How does an antibody grip a surface where acidic side chains lie scattered among small hydrophobic patches? Burying a carboxylate costs energy unless a polar partner replaces its water, while nonpolar groups gain from being covered. This site on an acyl carrier protein from Eubacteriales poses both problems at once.

The target sequence: MFMFDKVKQLLVEELQIDESEITLDAELSRDLGINSIDLADLILRCEEQFNIEIPEDDANEFITVGDVVNYLESL

The starting antibody Fv: VH: QVQLVQSGAEVKKPGASVKVSCKASGYTFEYWLMHWVRQAPGQGLEWMGRINLYDGTTKYAPRLQDRVTMTRDTSTSTVYMELSSLRSEDTAVYYCAREKSLSLDYWGQGTTVTVSS VL: DVVMTQSPLSLPVTLGQPASISCKSSQSLVSSYRSTTLNWFQQRPGQSPRRLIYWVSKRASGVPDRFSGSGSGTDFTLKISRVEAEDVGVYYCMQSRSLPLTFGQGTRLEIK

Binder residues are marked HC (heavy chain) or LC (light chain), unmarked residues belong to the target, and numbering is sequential along each chain. All structures and effects on binding here are computed by a model, not measured in a laboratory. Each round alters the parent sequence, meaning the best design so far, and is compared with it.

What does LC S35P do in the CDR-L1 loop? It ranks far better and becomes the parent sequence. The serine only grazes target I63, whereas the proline ring rests against it. Nearby, LC R34 gains a salt bridge to E27, while HC L102 loses contact with E27 and T64. Proline probably helps by covering a hydrophobic side chain, and may also stiffen the loop.

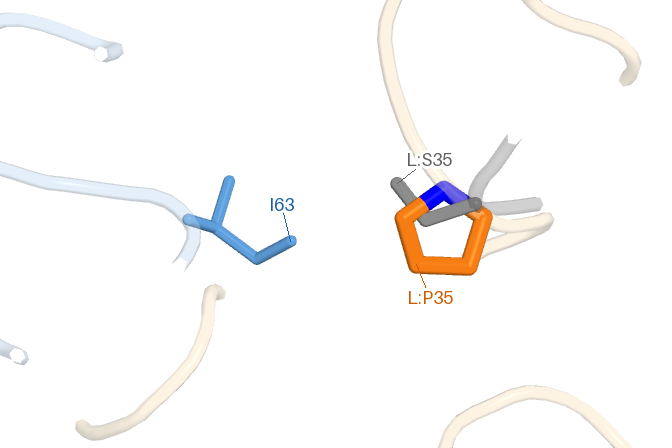
LC S35P beside target I63, with the old side chain gray, the new one orange and the target blue. Each close-up shows one of several predicted models, with close polar atoms joined by dashes; the description keeps to bonds found in a majority of the models.

How does LC T37F fare in the same loop? It is predicted to boost binding and is kept. The threonine has no lasting contact with the target, but phenylalanine reaches I63. Although LC Y33 loosens from S29 and R30, the added nonpolar cover around I63 seems to matter more.

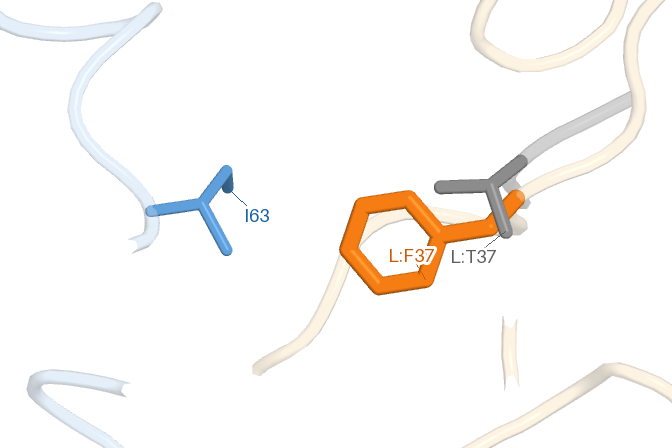
LC T37F with target I63.

What follows when LC S31D puts an acid into CDR-L1? The variant scores above the parent sequence and replaces it. Neither serine nor aspartate touches the target consistently, so the contacts do not explain the gain. An effect on loop shape is one possibility.

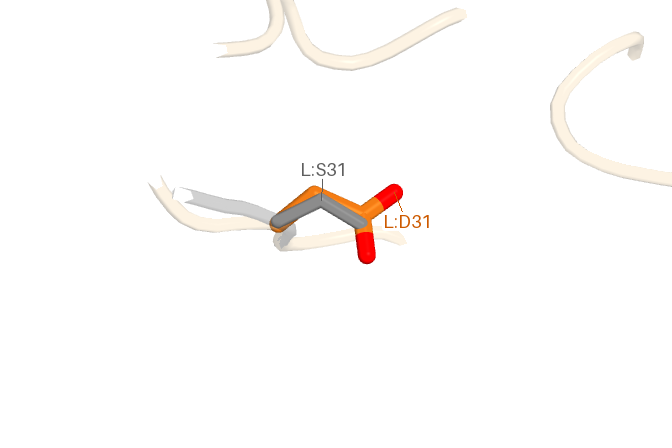
LC S31D, with no target residue close enough to draw.

What is the effect of HC K100H in CDR-H3? It ranks worse, so lysine stays. Lysine just brushes target D67, and histidine brushes E61 and D67. Such faint contacts say little, but a mostly neutral histidine may give up a longer-range attraction to these acids.

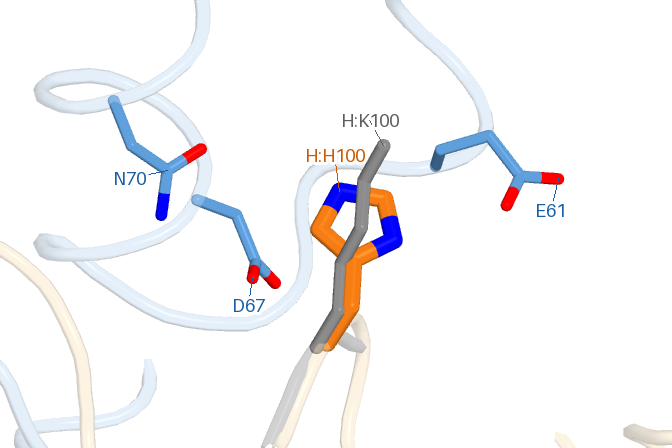
HC K100H near target E61, D67 and N70.

How does HC Y54R in CDR-H2 compare? It scores about level with the parent sequence and is not adopted. Arginine lies against target F4 and L24 just as tyrosine does, suggesting that its long side chain can stand in for the ring.

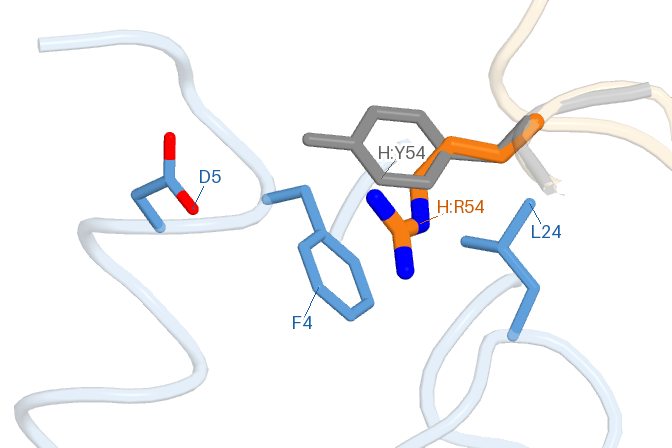
HC Y54R with target F4, D5 and L24.

What happens when LC Y33L removes a ring from CDR-L1? Predicted binding hardly moves, and the parent sequence stands. Both residues merely skim target S29, so there appears to be little to lose or gain.

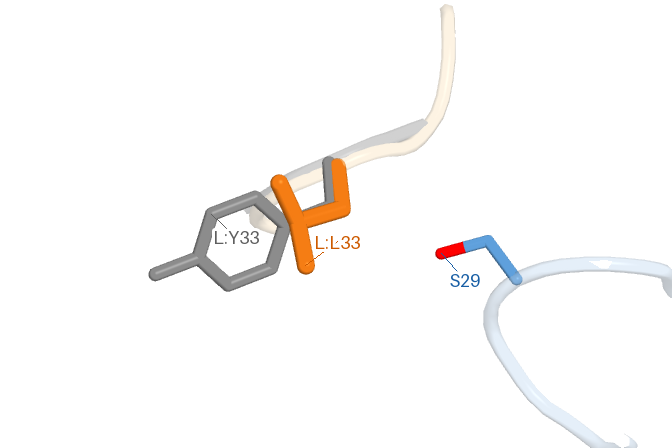
LC Y33L beside target S29.

What does a positive charge in CDR-H3, through HC S101K, bring? The swap is predicted to weaken binding greatly and is dropped. Serine hydrogen-bonds to the backbone of target E61. Lysine trades that bond for packing and a salt bridge with E61, keeping its own backbone bond to D67. Meanwhile, LC Y54 loses its packing against E61, and HC T28 against E73. A small, well-placed polar group seems worth more here than a charge pair that needs extra room.

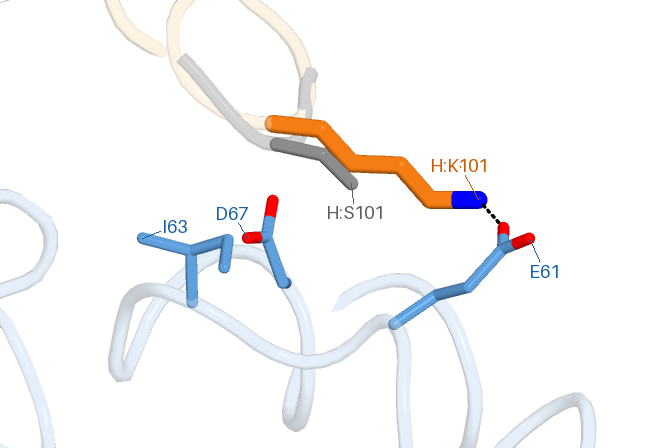
HC S101K with target E61, I63 and D67.

Where does LC R34H, in CDR-L1, land? It ranks about the same and is not carried forward. Arginine forms a salt bridge with target E27 but sits close to the like-charged R30. Histidine instead leans on E27, S29, R30 and I63, while LC R97 pairs with E27 and nears R30. The exchanges plausibly cancel.

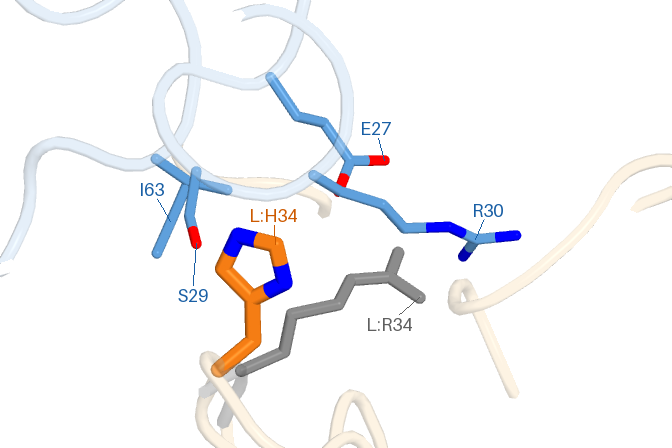
LC R34H among target E27, S29, R30 and I63.

And HC Y54T, back in CDR-H2? It scores below the parent sequence, so tyrosine remains. Threonine still meets target L24 but no longer reaches F4. Since arginine touches both and holds its rank, spanning the pair appears more important than being aromatic.

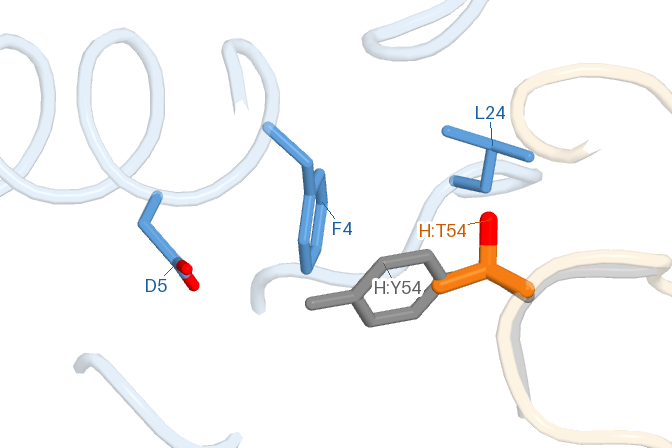
HC Y54T with target F4, D5 and L24.

What does proline do in CDR-H3, as HC L102P? It ranks far worse and is discarded. Leucine's contacts with target E27 and I63 vanish, and neighbouring HC S101 loses its hydrogen bonds to E61 and D67. New heavy-chain contacts with F2 and D5 do not compensate. Proline restricts the backbone and lacks an amide hydrogen, so it probably distorts this loop.

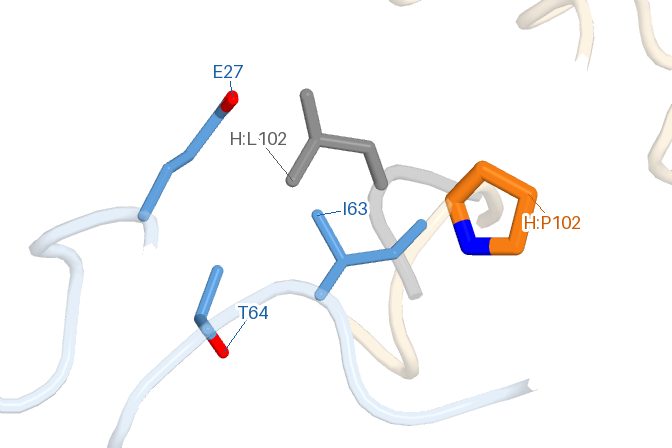
HC L102P with target E27, I63 and T64.

What comes of pairing HC Y31R in CDR-H1 with HC R50E in CDR-H2? Together they are predicted to diminish binding sharply, and neither is kept. The tyrosine lies across target M3, F4, V69 and E73, and the original arginine forms a salt bridge with D25. Afterwards the antibody docks differently, with HC R31 hydrogen-bonding to N60 and HC E50 finding no stable partner. Either loss could be responsible.

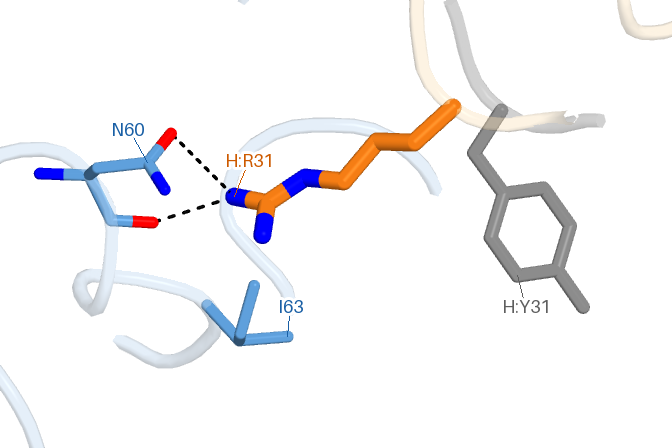
HC Y31R with target N60 and I63, the old binder overlaid on the new pose.

How does a nonpolar swap in CDR-H3, HC K100L, turn out? It scores far below the parent sequence and is set aside. Leucine, like lysine, only grazes target D67, so direct contacts cannot account for the drop. Taken with the histidine result, it suggests that positive charge is useful here and that a purely hydrophobic group suits the acidic surroundings least.

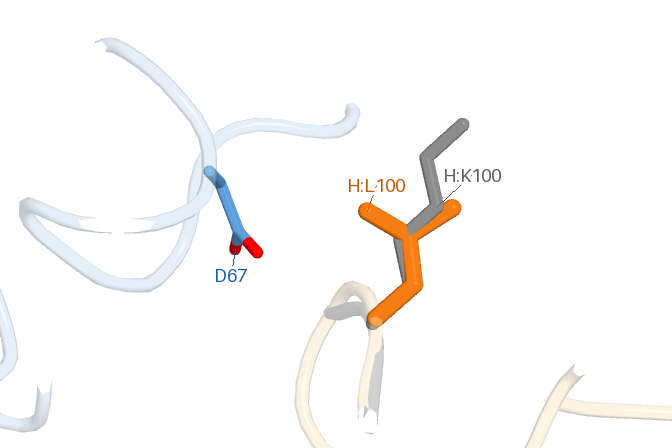
HC K100L near target D67.

What about HC N52E in CDR-H2 together with LC R34G in CDR-L1? The pair is predicted to strengthen binding, and both swaps enter the parent sequence. The asparagine's contact with target L24 gives way to a glutamate near D25, which looks repulsive. Glycine sheds the arginine's salt bridge to E27 along with its closeness to R30; LC R97 takes on both, and LC Y33 settles against S29. These contacts offer no clear reason for the gain, and neither swap can be credited alone.

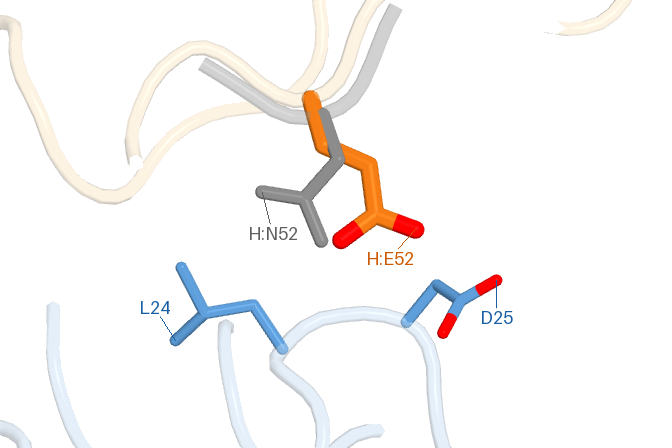
HC N52E beside target L24 and D25.

How does LC Y33Q behave in this altered CDR-L1? The ranking is essentially unchanged, and tyrosine stays. By now the tyrosine rests on target S29 and R30 and bonds to S29 through its backbone. Glutamine loses the packing but hydrogen-bonds to S29, again suggesting that the ring is dispensable.

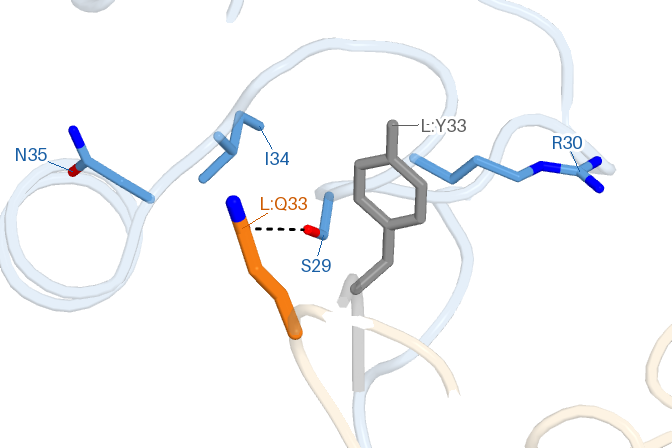
LC Y33Q with target S29, R30, I34 and N35.

What results from HC Y31Q in CDR-H1 plus the framework swap LC Y54F? The variant ranks far worse and is left behind. Glutamine keeps touching target F4 and V69, adds F2, and bonds to the backbone of M3 and F4, but gives up the tyrosine's contacts with L24 and E73. Phenylalanine, lacking a hydroxyl, loses the hydrogen bond to E61 and most of that contact. The cost may come from either site or both.

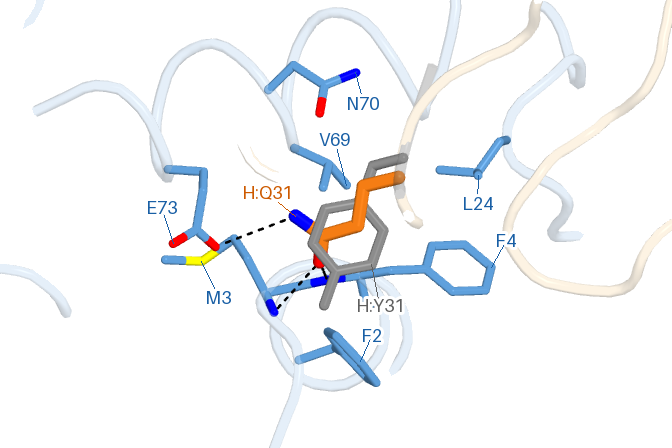
HC Y31Q among target F2, M3, F4, L24, V69, N70 and E73.

What does an aromatic ring do in CDR-H3, as HC S101F? It is predicted to diminish binding severely, so serine is retained. The hydrogen bonds to target E61 and D67 disappear, and the antibody shifts to another pose, with phenylalanine against L39, I43 and A59. As with lysine, the likely trouble is too much bulk for the original fit.

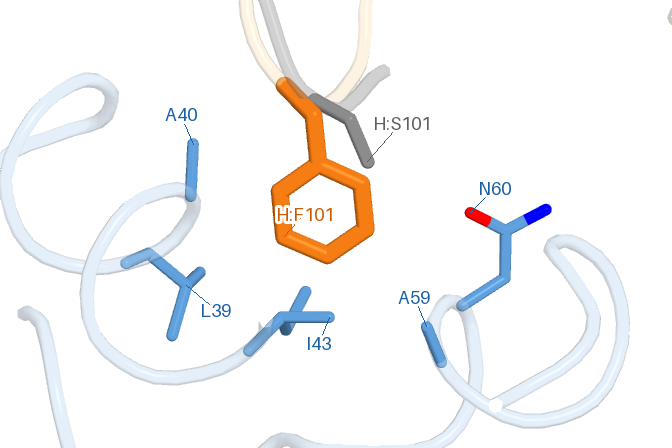
HC S101F with target L39, A40, I43, A59 and N60, the old binder overlaid on the new pose.

How does LC S98E in CDR-L3 rank? It comes out about even, and the parent sequence is unchanged. Serine has no regular partner, while glutamate forms a salt bridge with target R30. The cost of shedding water may offset that bridge, as may a new approach of LC D31 to the like-charged E27.

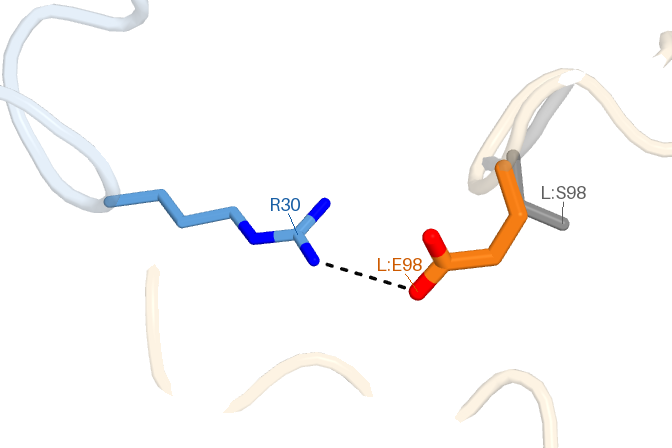
LC S98E beside target R30.

What happens when HC L102R in CDR-H3 accompanies LC Y33G in CDR-L1? Predicted binding stays much the same, and the pair is not taken up. Arginine gives up leucine's contact with target I63 for salt bridges to D25 and E27 and a bond to the D25 backbone, though it also nears R30. Glycine loses the tyrosine's hold on S29 and R30. Elsewhere, LC R97 loses its bridge to E27, and LC D31 gains one to R30. Gains and losses seem to balance, though the swaps cannot be judged separately.

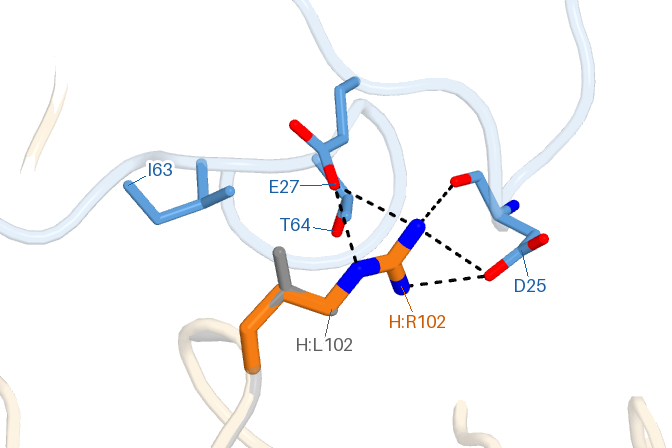
HC L102R with target D25, E27, I63 and T64.

The best design overall comes from round 13 and ranks far better than the start. It carries HC N52E with LC S31D, R34G, S35P and T37F.

Its sequence: VH: QVQLVQSGAEVKKPGASVKVSCKASGYTFEYWLMHWVRQAPGQGLEWMGRIELYDGTTKYAPRLQDRVTMTRDTSTSTVYMELSSLRSEDTAVYYCAREKSLSLDYWGQGTTVTVSS VL: DVVMTQSPLSLPVTLGQPASISCKSSQSLVDSYGPTFLNWFQQRPGQSPRRLIYWVSKRASGVPDRFSGSGSGTDFTLKISRVEAEDVGVYYCMQSRSLPLTFGQGTRLEIK

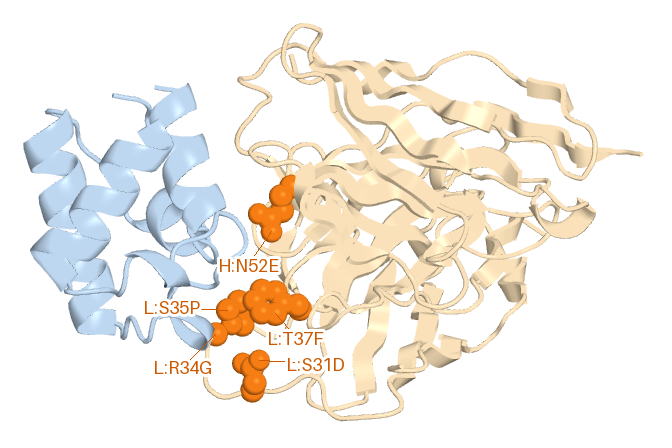
The final complex, with the target pale blue, the binder pale orange and side chains that differ from the start as orange spheres.

Against this target, the predictions favor nonpolar cover around I63, supplied by LC P35 and LC F37 alongside LC W55 and HC L102. At the patch formed by F4 and L24, they favor a side chain at HC 54 long enough to reach both. In CDR-H3 they prefer a small hydrogen-bonding serine at HC 101 and lysine at HC 100. HC Y31 across F4 and V69, HC R50 paired with D25, and LC Y54 bonded to E61 also look worth keeping, although that evidence comes from paired swaps. LC D31 and the combination of HC E52 with LC G34 are favored for reasons the contacts leave open, while LC 33 tolerates variety.

The models count against bulk at HC 101, proline at HC 102 and a hydrophobic residue at HC 100. Despite the target's many charges, added salt bridges do not reliably raise the ranking, so the predictions favor covering its hydrophobic patches while preserving the hydrogen bonds of CDR-H3.